User: The target is a bacterial 1-deoxy-D-xylulose-5-phosphate reductoisomerase, and the binder is a 64-residue miniprotein.

Target sequence: MSPTSVAVLGSTGSIGTQTLEVVADRPDDFDVVALGAARSVDLLVEQACTFRPDLVAVADPSVAADVASGVPDGTEVLAGPDALAEAAVLADVTINGVVGFAGLPVTLATLAAGRRLGLANKESLIAAGPVVQRVRTTPGAELLPVDSEHCAIHQCLRANDVDERVARIVLTASGGPFRGRPGRRTGRRDRGRGFGPIRRGPWAPRSPSTPRPS

Starting design: MTPQEIFQEIVSEFMDEYYEIMKSMEDFDEEDPEDYEKMYKAMQKLEEKYDKRFDEFEEKQKKQ

A model of the two together, with the target as the first chain:
Amino acid sequence: MSPTSVAVLGSTGSIGTQTLEVVADRPDDFDVVALGAARSVDLLVEQACTFRPDLVAVADPSVAADVASGVPDGTEVLAGPDALAEAAVLADVTINGVVGFAGLPVTLATLAAGRRLGLANKESLIAAGPVVQRVRTTPGAELLPVDSEHCAIHQCLRANDVDERVARIVLTASGGPFRGRPGRRTGRRDRGRGFGPIRRGPWAPRSPSTPRPS
Amino acid sequence: MTPQEIFQEIVSEFMDEYYEIMKSMEDFDEEDPEDYEKMYKAMQKLEEKYDKRFDEFEEKQKKQ
């Protein structure tokens, strides 16, 4: 079975780092195609070197050059207020760990693209707003609450049984025991070329500059 | 334009106004209750505006 492609926005925060632990434990099941953060440089670069995504997004353009100098060959860097939302639509499943009001573009872009969204399990205007409720009716869109529990994150990332399991995930973020494990990650995988060019609808944030070959 | 294209334009306009609010609050301190209340009210007004905008869109679709 082909791996599920995953985008992790807010990747340097609590939900983001927990998501990456889940993915790292299951490299045959999940493929990180996009990472993003507001302005964290060192950890984001470290994550990019580990997961080798197609795209790294930074909301704060002042750190873009530092990030670009550290990411591996084959990773594109986008910067600016639209970058996280553009990264969000590259994957089958997007985990939105961006805190506060800044997370709304990721939520809306993912749902408007008809994709699965894992949204951090904190009540906020963003999660319950009337615009989000309209956009989540887009065919194919799924909105699943997540928190820092590996079980809840893993259930959100799975492609199968989502409709039958959504009610259980929403009602409880049970604290099933996850054991820490020694981190030895030796599996590198060829990334599939199964996604096409980023498609832009009228709703999409402004397009990034043409990528430079290097 | 298809109804889906019109819907997506409404979402895009919402996001443009959202970004303008975020830009206007550049010195926003979320720990300051006054700053937080300003942001919350601005976002609430924006959501109400577009909730009505989507209602109008849906009513026009019913007349077709």

How does the binder sit?

Reply: All structures and binding effects here are computed, not measured. Residues numbered up to 64 are the binder's, and higher numbers are the target's.

The binder lays two helices on a largely helical surface. On the first, Phe7, Val11, Phe14, Met15, Tyr18 and Tyr19 cover a hydrophobic stretch including Leu104, Pro105, Leu108, Val131 and Val135. On the second, Tyr36, Met39 and Met43 surround Phe101, Glu47 lies against Pro130 and Val131, and Asp51, Asp55 and Glu58 form salt bridges with Arg134. This design is the current lead.

User: Take Gln8 to Met with Asp51 to Trp. Gln8 grazes Ala112, while Asp51 touches Pro130 and pairs with Arg134. Is predicted affinity enhanced over the current lead?

Reply: No, it is predicted to be greatly diminished, and no reliable pose emerges. Trp cannot form the salt bridge and adds considerable bulk, a plausible cause, though the Met may contribute.

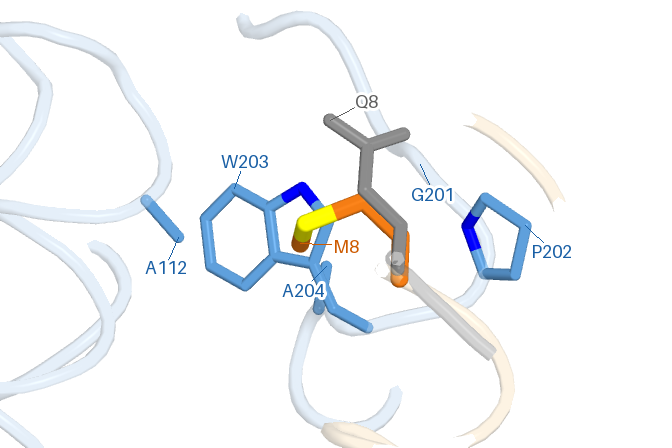
Gln8 to Met near Ala112 and Trp203, with the old side chain gray, the new one orange and target residues blue. Each close-up shows one of several predicted models, with close polar atoms joined by dashes; some don't hold up in repeat predictions, and the text doesn't count them.

User: What about Met22 to His with Met39 to Asn? Met22 brushes Ala102, and Met39 rests on Phe101. Does this variant retain less predicted affinity?

Reply: Yes, it is predicted to retain less. His22 reaches Phe101, but Asn39 only skims it, and Tyr36 and Met43 lose it as the binder shifts. Polar side chains probably make a poorer cover for this aromatic ring.

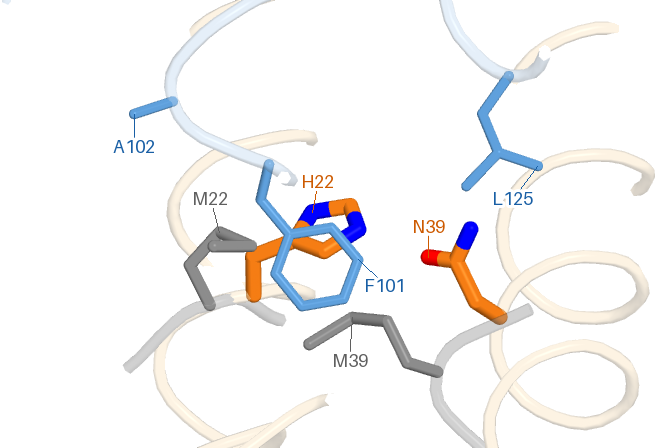
Met22 to His and Met39 to Asn, with Phe101, Ala102 and Leu125.

User: Consider Ser12 to Gly with Glu47 to Phe. Ser12 has no steady contact, while Glu47 touches Gly129, Pro130 and Val131, hydrogen-bonding to the Val131 backbone. Is modelled binding enhanced?

Reply: No, modelled binding is sharply diminished. Phe47 meets Leu104, Ala127 and Ala128 instead, and the binder moves. The ring may be too large here, and glycine may also destabilize the first helix.

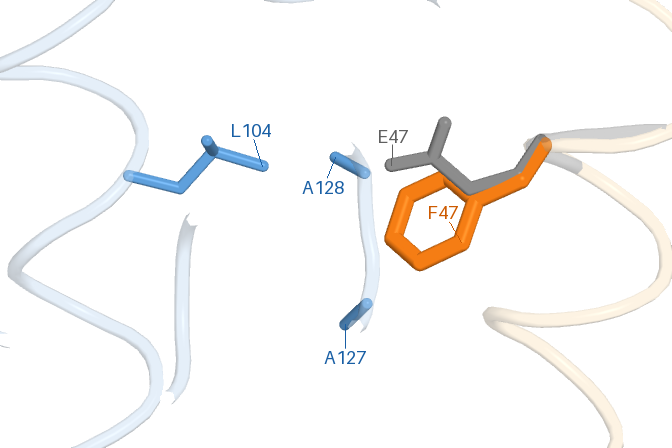
Glu47 to Phe, with Leu104, Ala127 and Ala128.

User: Phe14 packs against Leu104, Leu108 and Val131, and Tyr50 just reaches Val131. Does Phe14 to Tyr with Tyr50 to Trp enhance predicted affinity?

Reply: No, predicted affinity falls a long way. Both keep the same partners in a shifted pose, so the contacts don't explain it. A hydroxyl on ring 14 may be unwelcome among hydrophobic neighbours.

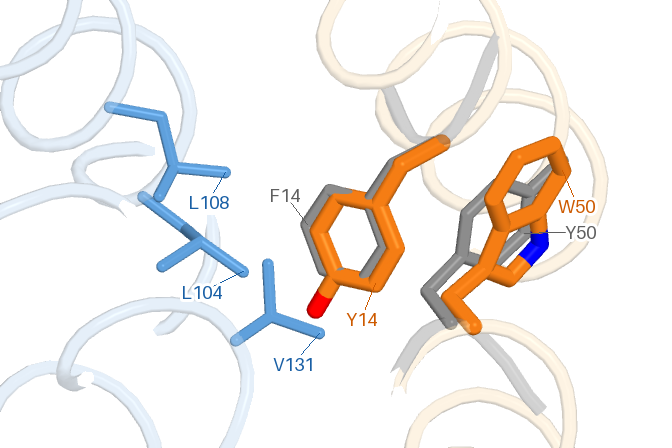
Phe14 to Tyr and Tyr50 to Trp, with Leu104, Leu108 and Val131.

User: Suppose Gln8, beside Ala112, goes to Arg, and Tyr18 to Trp. Tyr18 lies on Leu104 and Pro105 and hydrogen-bonds to the Phe101 backbone. Is less affinity expected?

Reply: Yes, less is expected. Arg8 remains peripheral, while Trp18 keeps the old contacts and adds packing with Phe101 and Ala128. The binder shifts, perhaps to accommodate the larger ring, so extra contact need not mean a better fit.

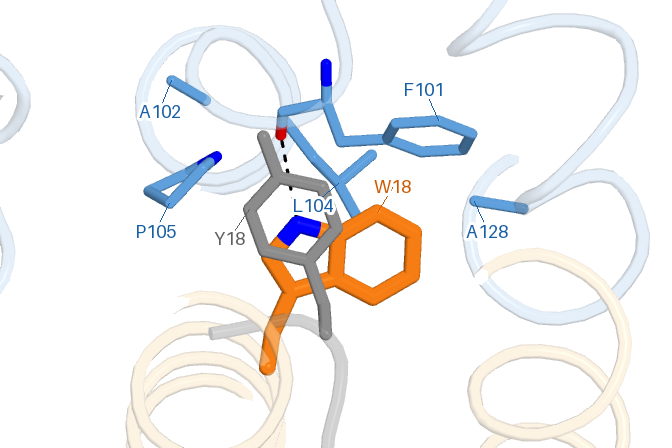
Tyr18 to Trp, with Phe101, Leu104, Pro105 and Ala128.

User: Is predicted binding enhanced by Gln8 to Phe with Glu58 to Lys? Gln8 is at the rim by Ala112, and Glu58 pairs with Arg134.

Reply: No, it is predicted to be much diminished, with no dependable placement for the binder. Lys would put a positive charge beside Arg134, so repulsion is a reasonable suspect, though the Phe is not cleared.

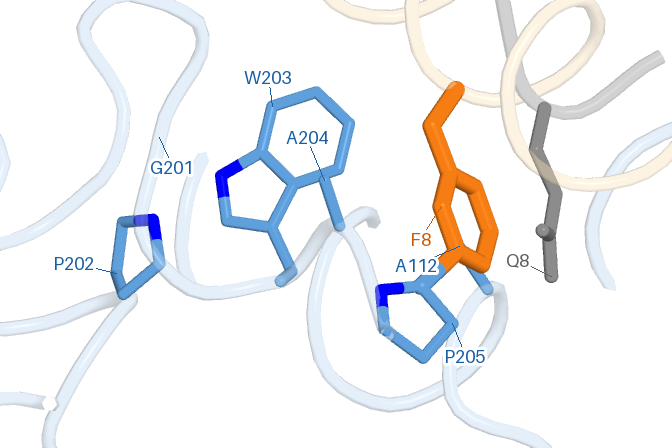
Gln8 to Phe, near Ala112, Pro202 and Trp203.

User: Tyr36 rests on Phe101, and Asp51 bridges to Arg134. Does Tyr36 to His with Asp51 to Asn show enhanced affinity in the predictions?

Reply: No, predicted affinity is diminished. His36 has no lasting contact, Asn51 only grazes Pro130, Val131 and Arg134, and Glu47 loses its packing. The second helix seems to loosen at both ends of its contact surface.

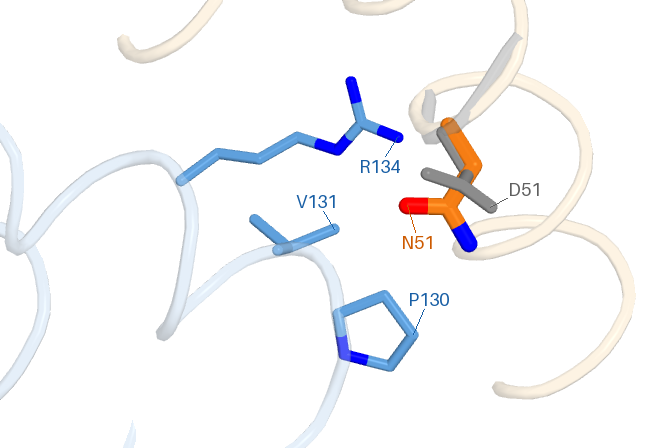
Asp51 to Asn, with Pro130, Val131 and Arg134.

User: Take Ser12 to Asp, where the target has no steady contact, with Asp51 to Lys, at the Arg134 salt bridge. Does it retain less modelled affinity?

Reply: Yes, the modelled affinity is lower. Asp12 stays clear of the target. Lys51 still touches Pro130 but brings its positive charge close to Arg134, probably turning attraction into repulsion.

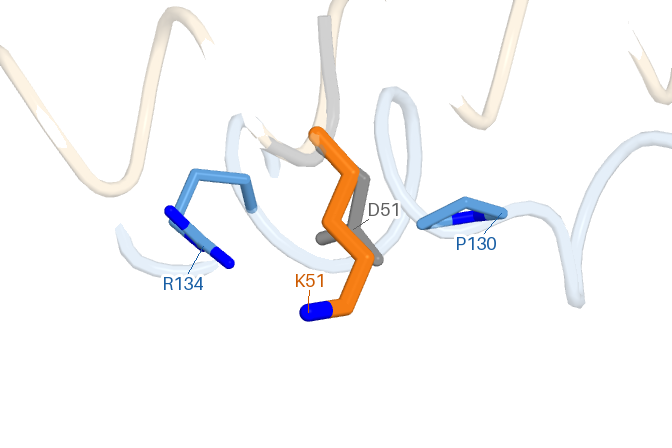
Asp51 to Lys, with Pro130 and Arg134.

User: Does Tyr36 to Phe with Glu58 to Tyr enhance computed binding? The old residues meet Phe101 and Arg134, respectively.

Reply: No, computed binding is diminished. Phe36 keeps Phe101 and adds Arg206, while Tyr58 leaves Arg134 for Arg189. The new packing apparently fails to repay the lost salt bridge.

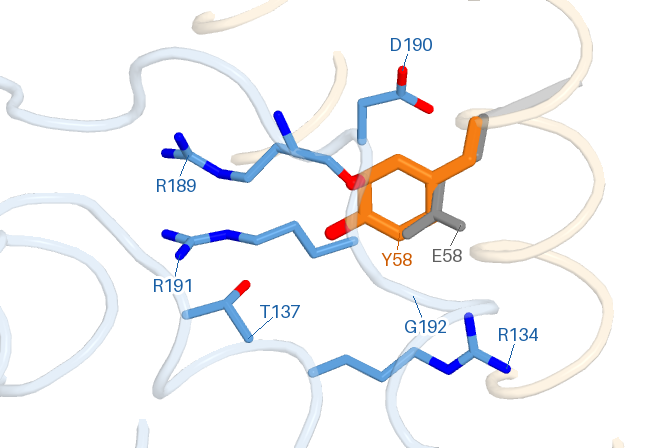
Glu58 to Tyr, with Arg134, Thr137 and Arg189.

User: Consider Tyr36 to Leu with Tyr50 to Val. Tyr36 sits on Phe101, and Tyr50 skims Val131. Is predicted affinity enhanced?

Reply: No, a large drop is predicted, and the pose is too uncertain to read contacts from. Leu may cover Phe101 less well than a ring does, or Tyr50 may help support the binder's own fold.

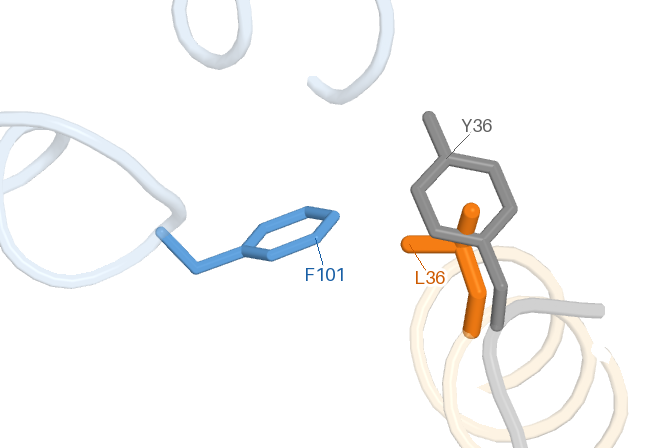
Tyr36 to Leu, beside Phe101.

User: Asp51 and Glu58 both pair with Arg134. Does Asp51 to Asn with Glu58 to Arg retain less predicted affinity?

Reply: Yes, far less is predicted, with no trustworthy pose. One acid is neutralized and the other becomes positive, which likely spoils the charge match with Arg134.

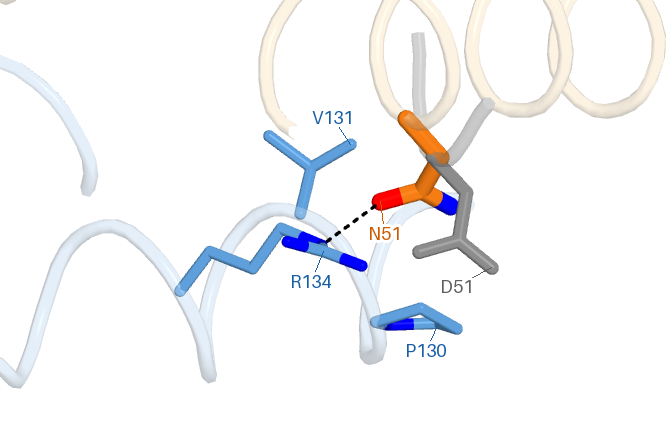
Asp51 to Asn, with Pro130, Val131 and Arg134.

User: What about Tyr18 to Leu with Asp55 to Asn? Tyr18 contacts Leu104, Pro105 and the Phe101 backbone, and Asp55 pairs with Arg134. Is modelled binding enhanced?

Reply: No, modelled binding is essentially unaltered, so the current lead stays. Leu18 loses the hydrogen bond but keeps Leu104 and Pro105, and Asn55 hydrogen-bonds to Arg134. Each seems to preserve enough of the old role, although new contacts from Met15 and Met22 may compensate.

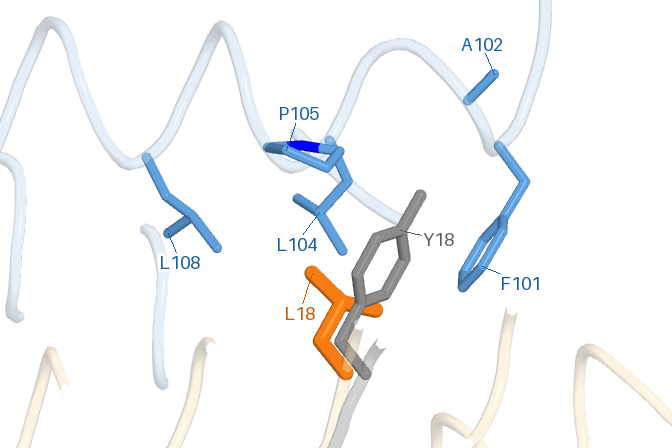
Tyr18 to Leu, with Phe101, Leu104 and Pro105.

User: Met22 lightly touches Ala102, and Glu30, in the loop, has no steady contact. Does Met22 to Leu with Glu30 to Asp enhance predicted affinity?

Reply: Yes, predicted affinity is enhanced, and this variant becomes the current lead. Leu22 packs against Phe101 and Ala102, while Asp30 stays off the target. As the binder shifts, Tyr36 hydrogen-bonds to Glu123 and Glu47 trades Gly129 for Leu125. Hydrophobic Leu probably suits Phe101 better than His did, though Asp30 could help indirectly.

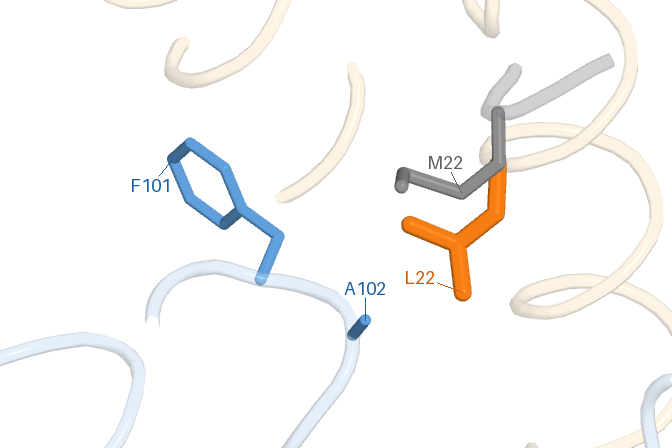
Met22 to Leu, with Phe101 and Ala102.

User: On that new lead, take Glu13 to Val with Asp51 to Trp. Glu13 has no regular partner on the target, and Asp51 meets Pro130 and Arg134. Is less affinity expected?

Reply: Yes, much less is expected, and no convincing pose appears. Trp51 has now fared badly alongside two different replacements, which strengthens the suspicion that it is the cause.

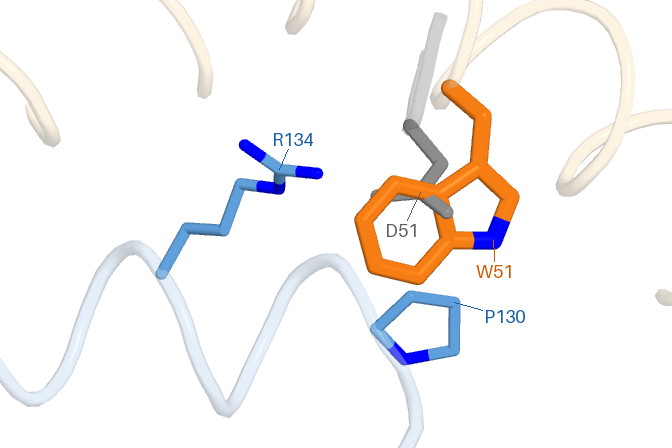
Asp51 to Trp, with Pro130 and Arg134.

User: Met43 lies on Phe101. Glu47 touches Leu125, Pro130 and Val131 and hydrogen-bonds to the Val131 backbone. Is predicted binding enhanced by Met43 to Val with Glu47 to Val?

Reply: Yes, it is predicted to be enhanced, and both valines join the current lead. Val43 contacts Phe101 and Ala127, and Val47 contacts Ala128, Pro130 and Val131, without the hydrogen bond. Tyr40 moves from Phe101 to Ile126 and Ala127, and Gln44 hydrogen-bonds to the Ala127 backbone. Compact nonpolar side chains may let this helix nestle closer than bulky Phe47 could, but the two contributions can't be separated.

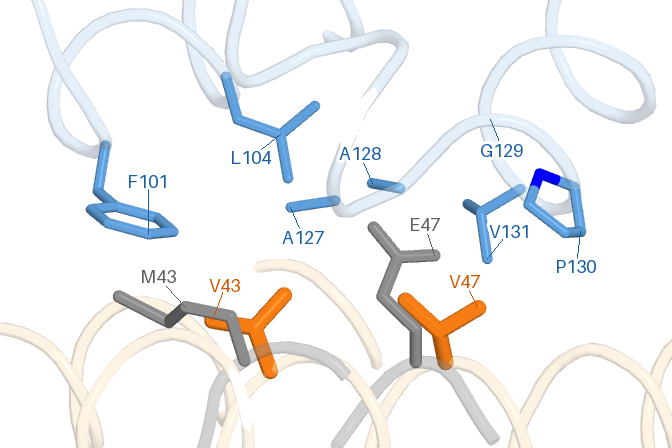
Met43 to Val and Glu47 to Val, with Phe101, Ala127, Ala128, Pro130 and Val131.

User: Phe14 sits among Leu104, Leu108 and Val131, and Phe54 leans on Arg134. Does Phe14 to Ala with Phe54 to Tyr show enhanced predicted affinity?

Reply: No, predicted affinity is severely diminished, and the binder cannot be placed reliably. Ala would likely leave a hollow in the hydrophobic centre, a more drastic change than the hydroxyl added at 54.

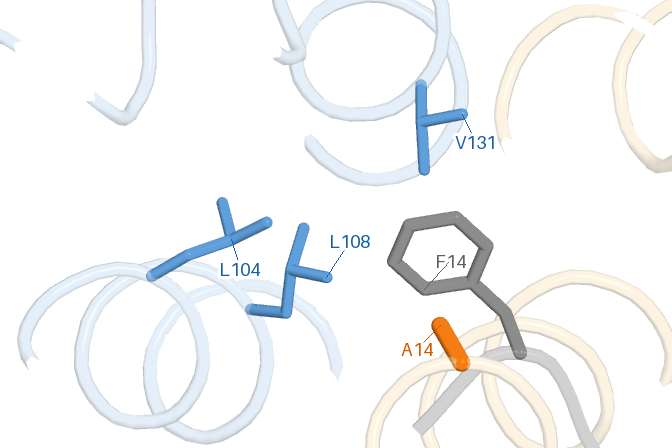
Phe14 to Ala, with Leu104, Leu108 and Val131.

User: Val11 touches Val135, and Phe14 has those same hydrophobic neighbours. Does Val11 to Leu with Phe14 to Trp retain less modelled affinity?

Reply: Yes, it retains less in the model. Leu11 keeps Val135, and Trp14 keeps its partners and adds Ala128, but Tyr36 loses its bond to Glu123. The larger pair may slightly overfill the space.

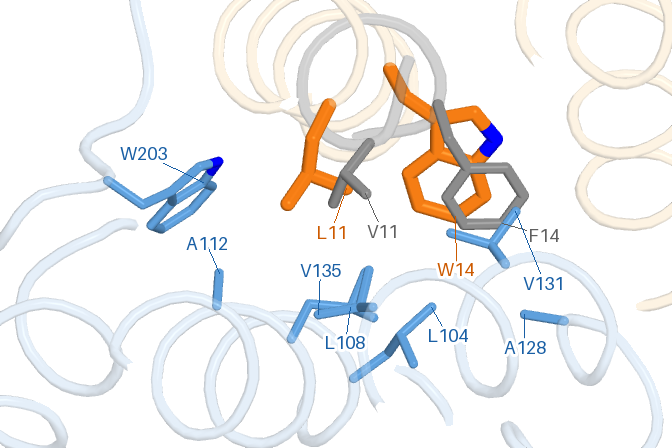
Val11 to Leu and Phe14 to Trp, with Leu104, Leu108, Ala128, Val131 and Val135.

User: Which design is best overall?

Reply: The one carrying Met22 to Leu, Glu30 to Asp, Met43 to Val and Glu47 to Val. It is predicted to bind far better than the start, with a confidently modelled interface.

Final design: MTPQEIFQEIVSEFMDEYYEILKSMEDFDDEDPEDYEKMYKAVQKLVEKYDKRFDEFEEKQKKQ

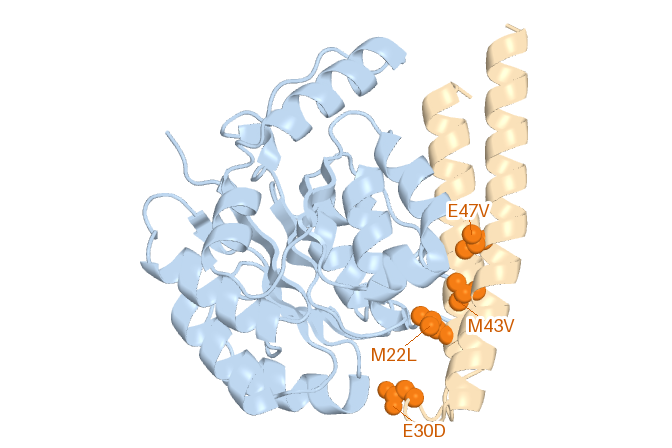
The final complex, with the target pale blue, the binder pale orange and the changed side chains as orange spheres.

User: What does this target want from a binder?

Reply: The predictions favor a close-fitting hydrophobic face with an acidic end, though paired replacements make single-position lessons tentative. Phe14 suits the Leu104, Leu108 and Val131 patch, flanked by Met15, with Phe7 and Val11 on Val135. Position 18 appears to accept Tyr or Leu. Around Phe101, they favor Leu22, Tyr36 and Met39, and along Ala127 to Val131, small nonpolar Val43 and Val47, supported by Tyr40 and Gln44. Arg134 is best met by Asp51 and Glu58, while 55 seems to tolerate Asn.

They disfavor positive charge near Arg134, His or Asn in place of the side chains around Phe101, bulky rings at 47 or 51, Trp at 18, and swapping Phe14 for Ala, Tyr or Trp.